Substitutions in an antibody Fv modelled against a cyanobacterial TOBE domain

The target was a TOBE domain-containing protein from Cyanophyceae, possibly a single domain of it: MNLLTLRCEQQAALFAHLRLPLPKAMGDPREVVLGIRPEHLCLLEKEDAQGVRGTVDLVENLGMSRLLRIKVEGYDLRLRMLLPADQPWSGEAVIFGVPRDRLHWFDSQTQVRWG

The starting Fv, with heavy (H:) and light (L:) chains each numbered sequentially and prefixed to distinguish their residues from the target's, was: VH: QVQLQQSGAELVKPGASVKISCKASGVTFTDSSINWVKQRPGKGLEWIGQIVLRNGKTNYNGKFKGKATLTADKSSSTAYMQLSSLSSEDSAVYFCARPHRSSDNKLEMYWGQGTSVTVSS VL: DIQMTQTTSSLSASLGDRVTISCRASQDIDDMLNWYQQKPDGTVKLLIYYADSLASGVPSRFSGSGSGTDYSLTISNLEQEDIATYFCQQMDKLPLTFGGGTKLEIK

All structures here were computed, and every statement about binding is a prediction from a modelled interface rather than a measurement.

1. For L:D30E + L:M91Y, the model expected binding to fall steeply relative to the starting design, which remained the reference. L:Asp30 in CDR-L1 had formed salt bridges with the target's Arg37 and Arg113, while L:Met91 in CDR-L3 had rested against Gln111. Glutamate keeps the charge but carries it farther out, and tyrosine replaces a flexible chain with a broad ring. Either might have spoiled the fit, but the candidate had no reliable pose to inspect.

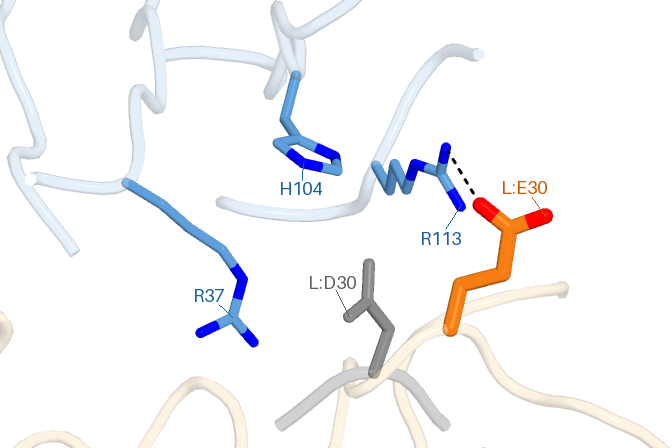
L:D30E beside Arg37, His104 and Arg113, with the old side chain in gray, the new one in orange and target residues in blue. In every panel, a dashed line is a polar contact in that particular model; the text goes by what most predictions agree on, which may be fewer bonds.

2. With H:S33H + L:M91S, predicted binding worsened greatly, and the pair was discarded. H:Ser33 in CDR-H1 had hydrogen-bonded to the backbone of Gln109 and lain against Thr110. Histidine may have been too large for so close an approach, and serine at L:91 too short to reach Gln111. The model could not place this complex with confidence, so both ideas remained conjecture.

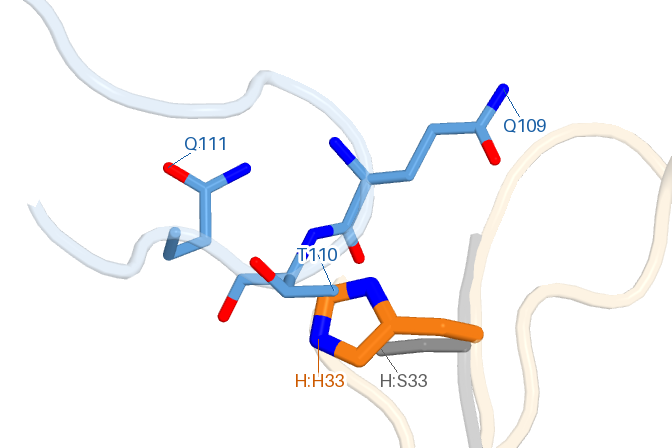
H:S33H, laid onto the earlier design's pose, near Gln109, Thr110 and Gln111.

3. Compared with the reference, the candidate carrying H:P99S + L:D30E showed a loss of predicted affinity and was set aside. H:Pro99 had packed against Gln111, and serine would offer less nonpolar surface and less restraint on CDR-H3. The pose was again uncertain. L:Glu30 had now appeared in two weaker candidates, although never alone.

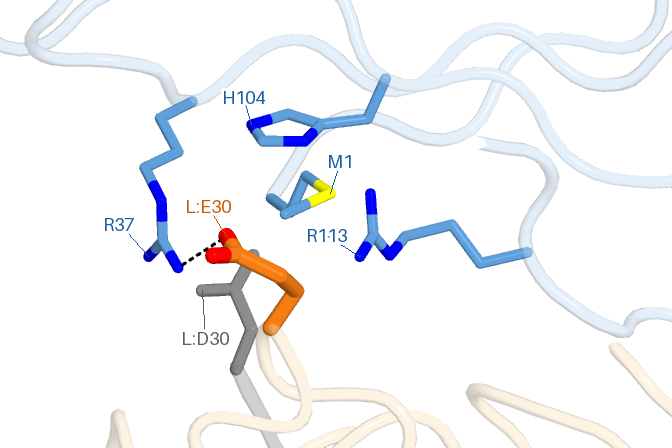
L:D30E with Met1, Arg37, His104 and Arg113.

4. For H:S32G + L:M32I, the model expected binding to rise, and this became the reference. H:Gly32 hydrogen-bonded to Gln109 through its own backbone, where the serine had bonded to the target's backbone. L:Ile32 kept the methionine's contacts with Phe106 and Arg113, using a stiffer side chain that may cost less to immobilize. In CDR-H3, H:Asn105 gained packing on Leu3 and Leu4 and a bond to the Thr5 backbone. Neither substitution could be credited separately.

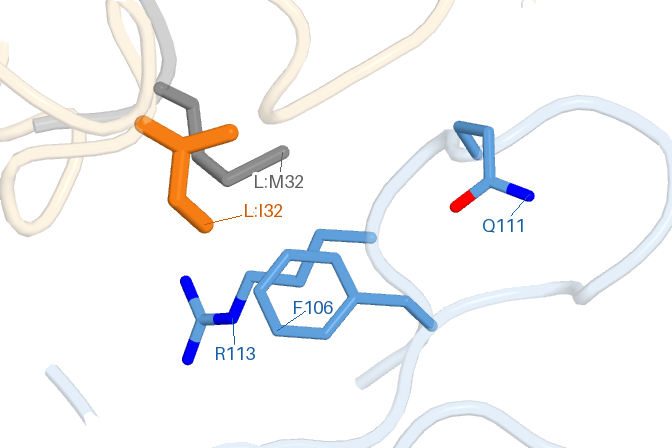
L:M32I among Phe106, Gln111 and Arg113.

5. L:D31E + L:D92Y improved predicted binding, and both were carried forward. L:Glu31 preserved the salt bridge to Arg37 and also packed against that residue, plausibly thanks to its extra methylene. In CDR-L3, L:Tyr92 exchanged the aspartate's salt bridge with Arg113 for a hydrogen bond and packing. L:Asp30 lost its hold on Arg113 and lay against His104, so the pair prevailed despite less charge pairing at that arginine.

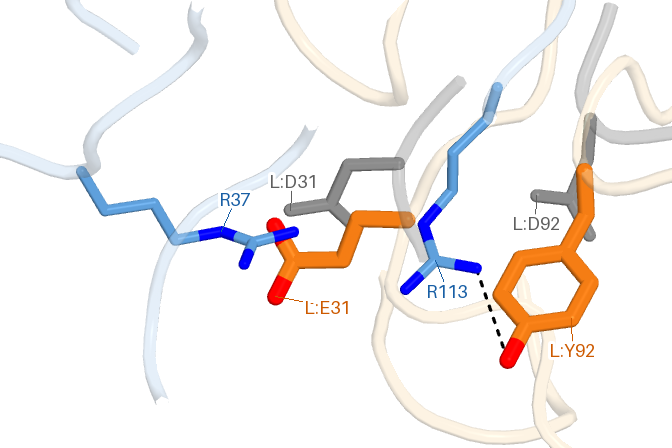
L:D92Y and L:D31E with Arg37 and Arg113.

6. The candidate carrying H:D31S showed essentially no change in predicted affinity, and the reference stood. Aspartate and serine alike only grazed Gln109, which suggested that the charge at this CDR-H1 position contributed little.

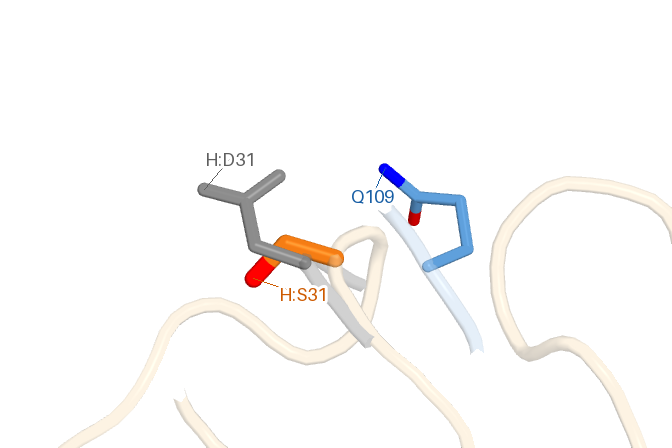
H:D31S near Gln109.

7. For L:I32L, the model expected binding to fall, so isoleucine stayed. Leucine still touched Phe106 and Arg113, but H:Arg101 and L:Met91 lost their packing on Gln111, H:Asn105 lost its bond to the Leu3 backbone, and L:Glu31 came near the like-charged Glu39. L:Tyr92 did gain a backbone bond to Arg113. Since the two isomers differ only in branching, shape at L:32 probably influenced how the surrounding loops were seated.

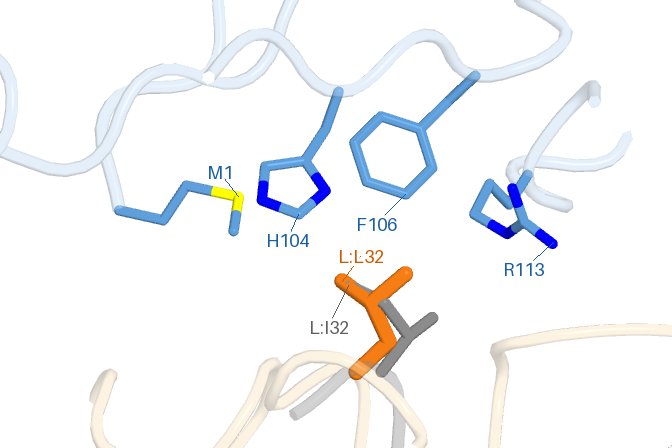
L:I32L with Met1, His104, Phe106 and Arg113.

8. H:R101V strengthened predicted binding and gave the next reference. The CDR-H3 arginine had packed on Val33 and Gln111 and hydrogen-bonded to the latter. Valine gave up Gln111 and sat against Leu3 and Val33, nonpolar strand residues that would be expected to suit a compact hydrophobe. Farther along the loop, H:Asp104 gained a salt bridge with Arg80. H:Asn105 traded its earlier bonds to Leu3 and Thr5 for main-chain pairing with Leu3 and a bond to the Arg78 backbone. The benefit may therefore have come partly from the loop resettling.

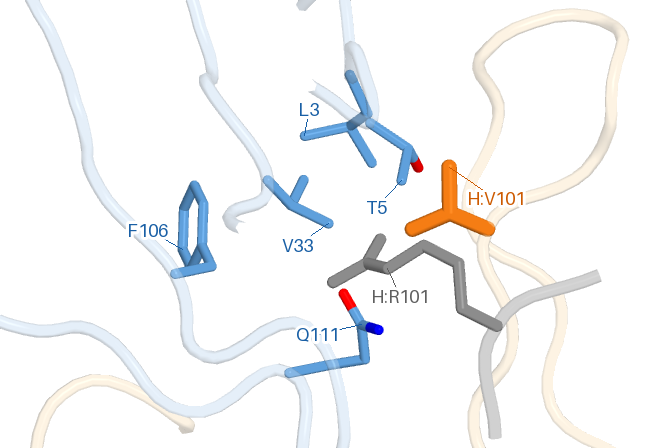
H:R101V with Leu3, Thr5, Val33, Phe106 and Gln111.

9. Against this reference, H:N105M + L:Y49R showed a loss of predicted affinity and was not kept. H:Met105 retained the main-chain pairing with Leu3 but merely packed on Arg78, where asparagine had made a hydrogen bond. The framework residue L:Tyr49 had covered Leu3, whereas arginine found no lasting partner. H:Val101 also left Val33, and L:Ser53 lost its bond to the Met1 backbone. Both the missing aromatic cover and the missing bonds could have mattered.

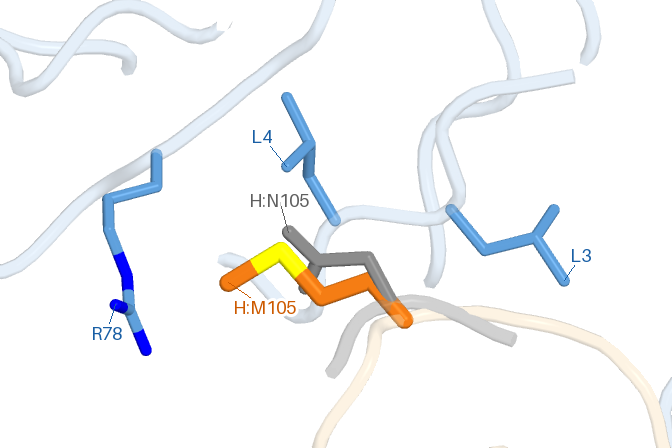
H:N105M beside Leu3, Leu4 and Arg78.

10. For H:N105R + L:Y50W, the model expected binding to drop sharply, leaving the reference unchanged. H:Arg105 packed on Leu3 and Leu4 without any of the asparagine's hydrogen bonds. It also brought positive charge toward Arg78 and Arg80, and the H:Asp104 salt bridge disappeared. In CDR-L2, L:Tyr50 had spanned Met1, Leu3 and Phe106. The larger tryptophan kept Met1, Phe106 and the backbone bond to Arg37, but abandoned Leu3 for packing on Arg37 and His104. Either change could have unsettled the contact around Leu3.

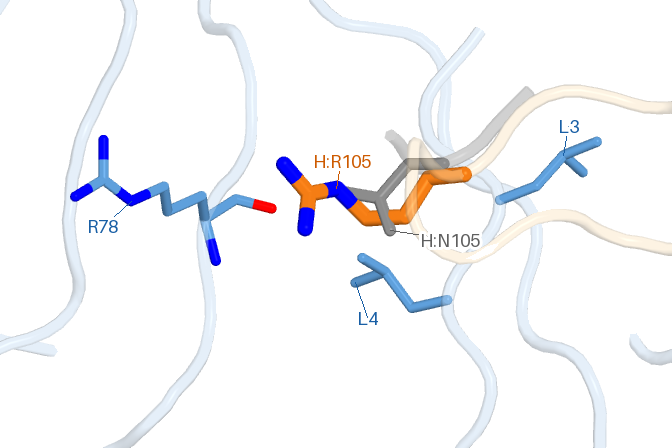
H:N105R beside Leu3, Leu4 and Arg78.

11. With L:S53L + L:L96Y, predicted binding worsened, and neither was retained. L:Leu53 packed on Met1 but had no hydroxyl to bond to its backbone as serine had. L:Tyr96 only brushed Thr110, Gln111 and Val112, little more than leucine had done at Val112. Meanwhile CDR-H3 lost the H:Val101 packing and H:Asn105 main-chain pairing at Leu3, along with the salt bridge to Arg80. New contacts with Thr5 and His104 apparently did not compensate.

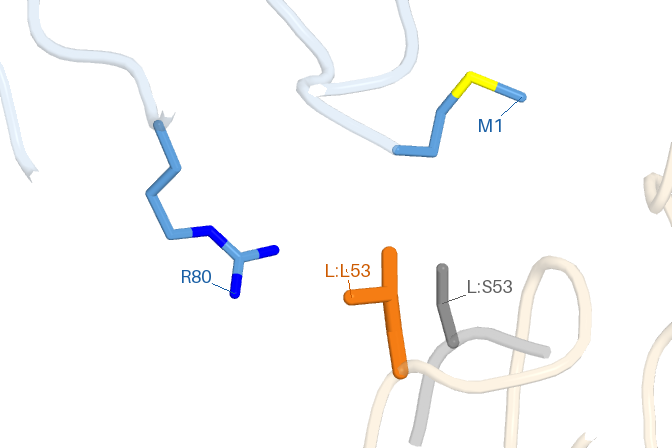
L:S53L with Met1 and Arg80.

12. The candidate carrying H:L53P + L:Y92D showed a gain in predicted affinity and became the reference. Restoring L:Asp92 brought back its salt bridge with Arg113, and L:Asp30 rejoined that arginine too. H:Asn105 gained a bond to the Leu3 backbone while losing its packing there, and H:Gly32 and H:Ser33 shed contacts with Gln109 and Thr110, respectively. Neither leucine nor proline at H:53 steadily touched the target, so any effect was presumably through the shape of CDR-H2. The result hinted, without proving it, that tyrosine had not been the source of the gain in candidate 5.

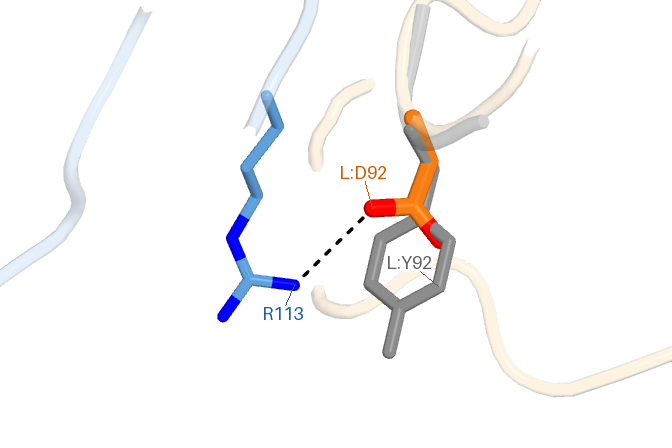
L:Y92D beside Arg113.

13. For L:Y50P + L:L94F, the model expected a large fall in binding, and the pair was dropped. L:Pro50 touched only Met1, forfeiting the tyrosine's packing on Leu3 and Phe106 and its backbone bond to Arg37. In CDR-L3, L:Phe94 kept the leucine's contact with Val112 and added Thr110. The contacts pointed to the proline as the likelier cause, though it was not tested alone.

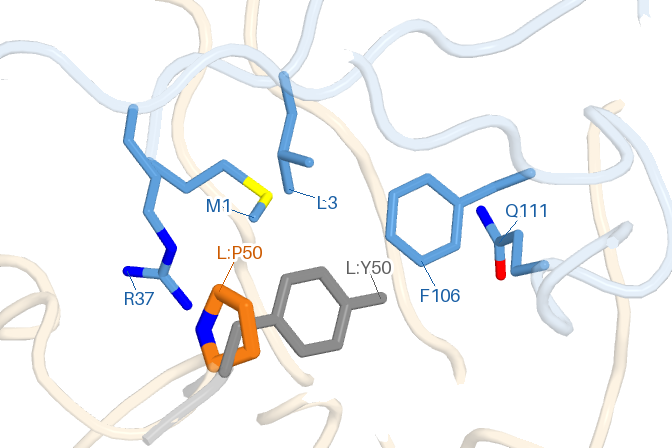
L:Y50P with Met1, Leu3, Arg37, Phe106 and Gln111.

14. H:N105E + L:D52Y weakened predicted binding, so the reference was retained. H:Glu105 made salt bridges with Arg78 and Arg80 and kept the main-chain pairing with Leu3, but lost the asparagine's additional bond to that backbone. In CDR-L2, L:Tyr52 only packed on Arg37, where aspartate had formed a salt bridge despite the nearby Glu39. L:Glu31 also lost packing on Arg37, and L:Tyr49 on Leu3. These losses seem to have outweighed the new charge pairs.

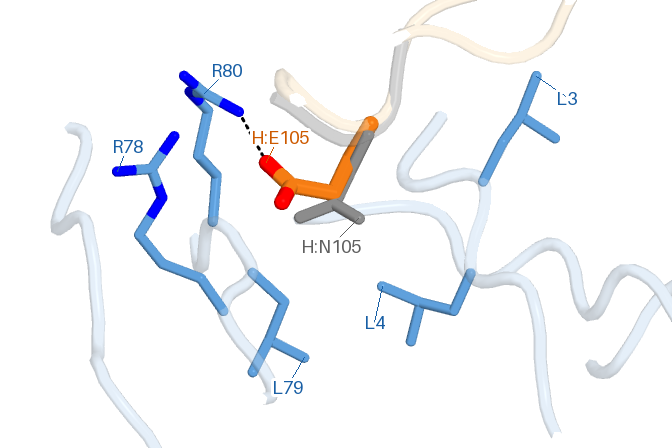
H:N105E with Leu3, Leu4, Arg78, Leu79 and Arg80.

15. Relative to the reference, H:V52Y + L:D52W showed a severe loss of predicted affinity and went no further. H:Tyr52 in CDR-H2 packed on Gln109 as valine had, but H:Ser33 lost its hydrogen bonds to that residue, perhaps because the ring held the target loop away. L:Trp52, like the tyrosine before it, lay on Arg37 with no charge to offer.

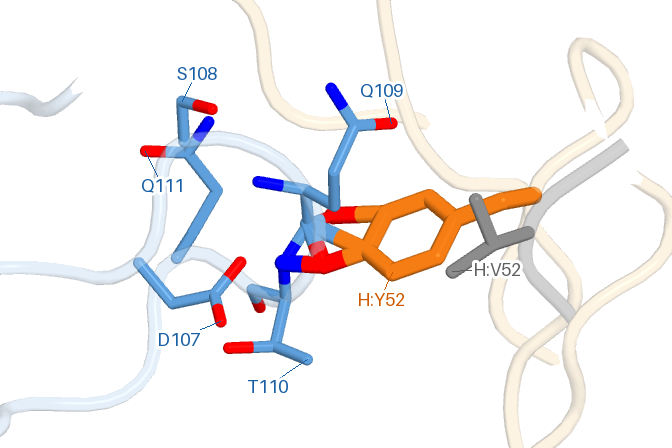
H:V52Y beside the target segment from Asp107 to Gln111.

16. For H:K106L, the model expected binding to decline, and lysine was kept. This CDR-H3 lysine sat near the like-charged Arg80, so removing it might have seemed helpful. Yet leucine scarcely reached Leu3, the H:Asp104 salt bridge with Arg80 vanished, and H:Asn105 exchanged a bond to the Leu3 backbone for one to Arg78. Regained contacts at Gln109 and Leu3 did not make up the difference. Lysine may have supported the loop's conformation, though the contacts did not show how.

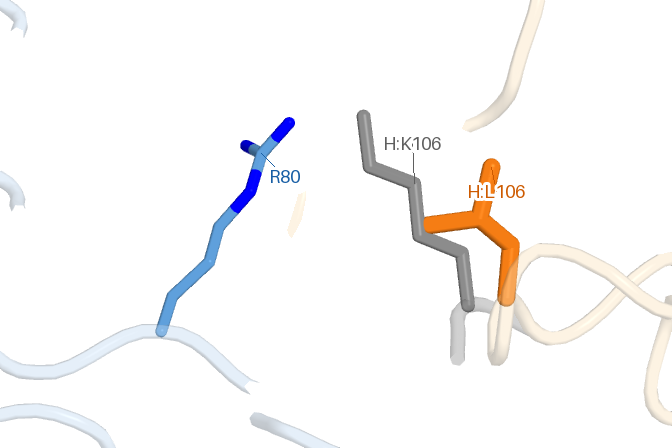
H:K106L near Arg80.

17. With H:N105G + L:K93Y, predicted binding worsened, and the reference again stood. Glycine preserved the main-chain pairing with Leu3 but lost the asparagine's other bond there and its packing on Leu4, and may have loosened the loop. Neither residue at L:93 in CDR-L3 made a persistent target contact, which made the glycine the more plausible cause.

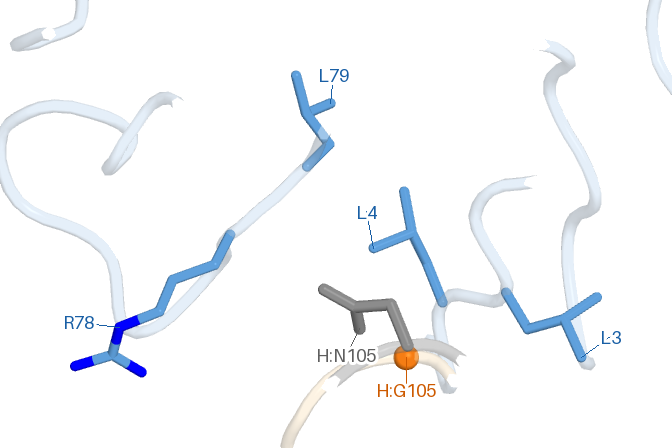
H:N105G with Leu3, Leu4, Arg78 and Leu79.

The best design overall was candidate 12, which carried H:S32G + H:L53P + H:R101V + L:D31E + L:M32I and had a confidently modelled interface. It was predicted to bind far better than the start, and its sequence was: VH: QVQLQQSGAELVKPGASVKISCKASGVTFTDGSINWVKQRPGKGLEWIGQIVPRNGKTNYNGKFKGKATLTADKSSSTAYMQLSSLSSEDSAVYFCARPHVSSDNKLEMYWGQGTSVTVSS VL: DIQMTQTTSSLSASLGDRVTISCRASQDIDEILNWYQQKPDGTVKLLIYYADSLASGVPSRFSGSGSGTDYSLTISNLEQEDIATYFCQQMDKLPLTFGGGTKLEIK

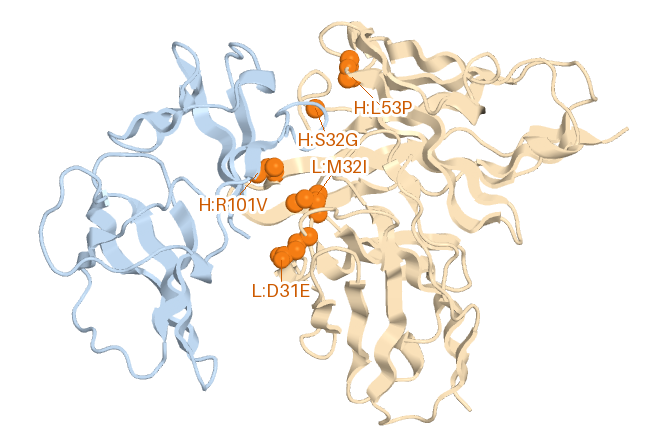
The whole final complex, with the target in pale blue, the binder in pale orange and side chains that differ from the start as orange spheres.

Taken together, the predictions favored closely fitted nonpolar side chains over Met1, Leu3, Val33 and Phe106: valine at H:101, isoleucine rather than leucine at L:32, and tyrosines at L:49 and L:50. They favored acids facing the arginines, with L:Glu31 and L:Asp52 at Arg37, L:Asp30 and L:Asp92 at Arg113, and H:Asp104 at Arg80. Small polar residues suited the target's exposed backbone, namely H:Ser33 at Gln109, H:Asn105 at Leu3 and L:Ser53 at Met1. H:Val52, H:Gln50, H:Pro99, L:Met91 and L:Leu94 completed the packing from Gln109 to Val112.

The predictions argued against extra bulk beside Gln109, aromatics in place of L:Asp52, lengthening L:Asp30, and replacing L:Tyr50, L:Met91 or H:Asn105, although all of those warnings came from paired substitutions. The single substitutions gave firmer guidance: they favored a compact hydrophobe at H:101, β-branching at L:32, and lysine over leucine at H:106 despite the positive charge nearby.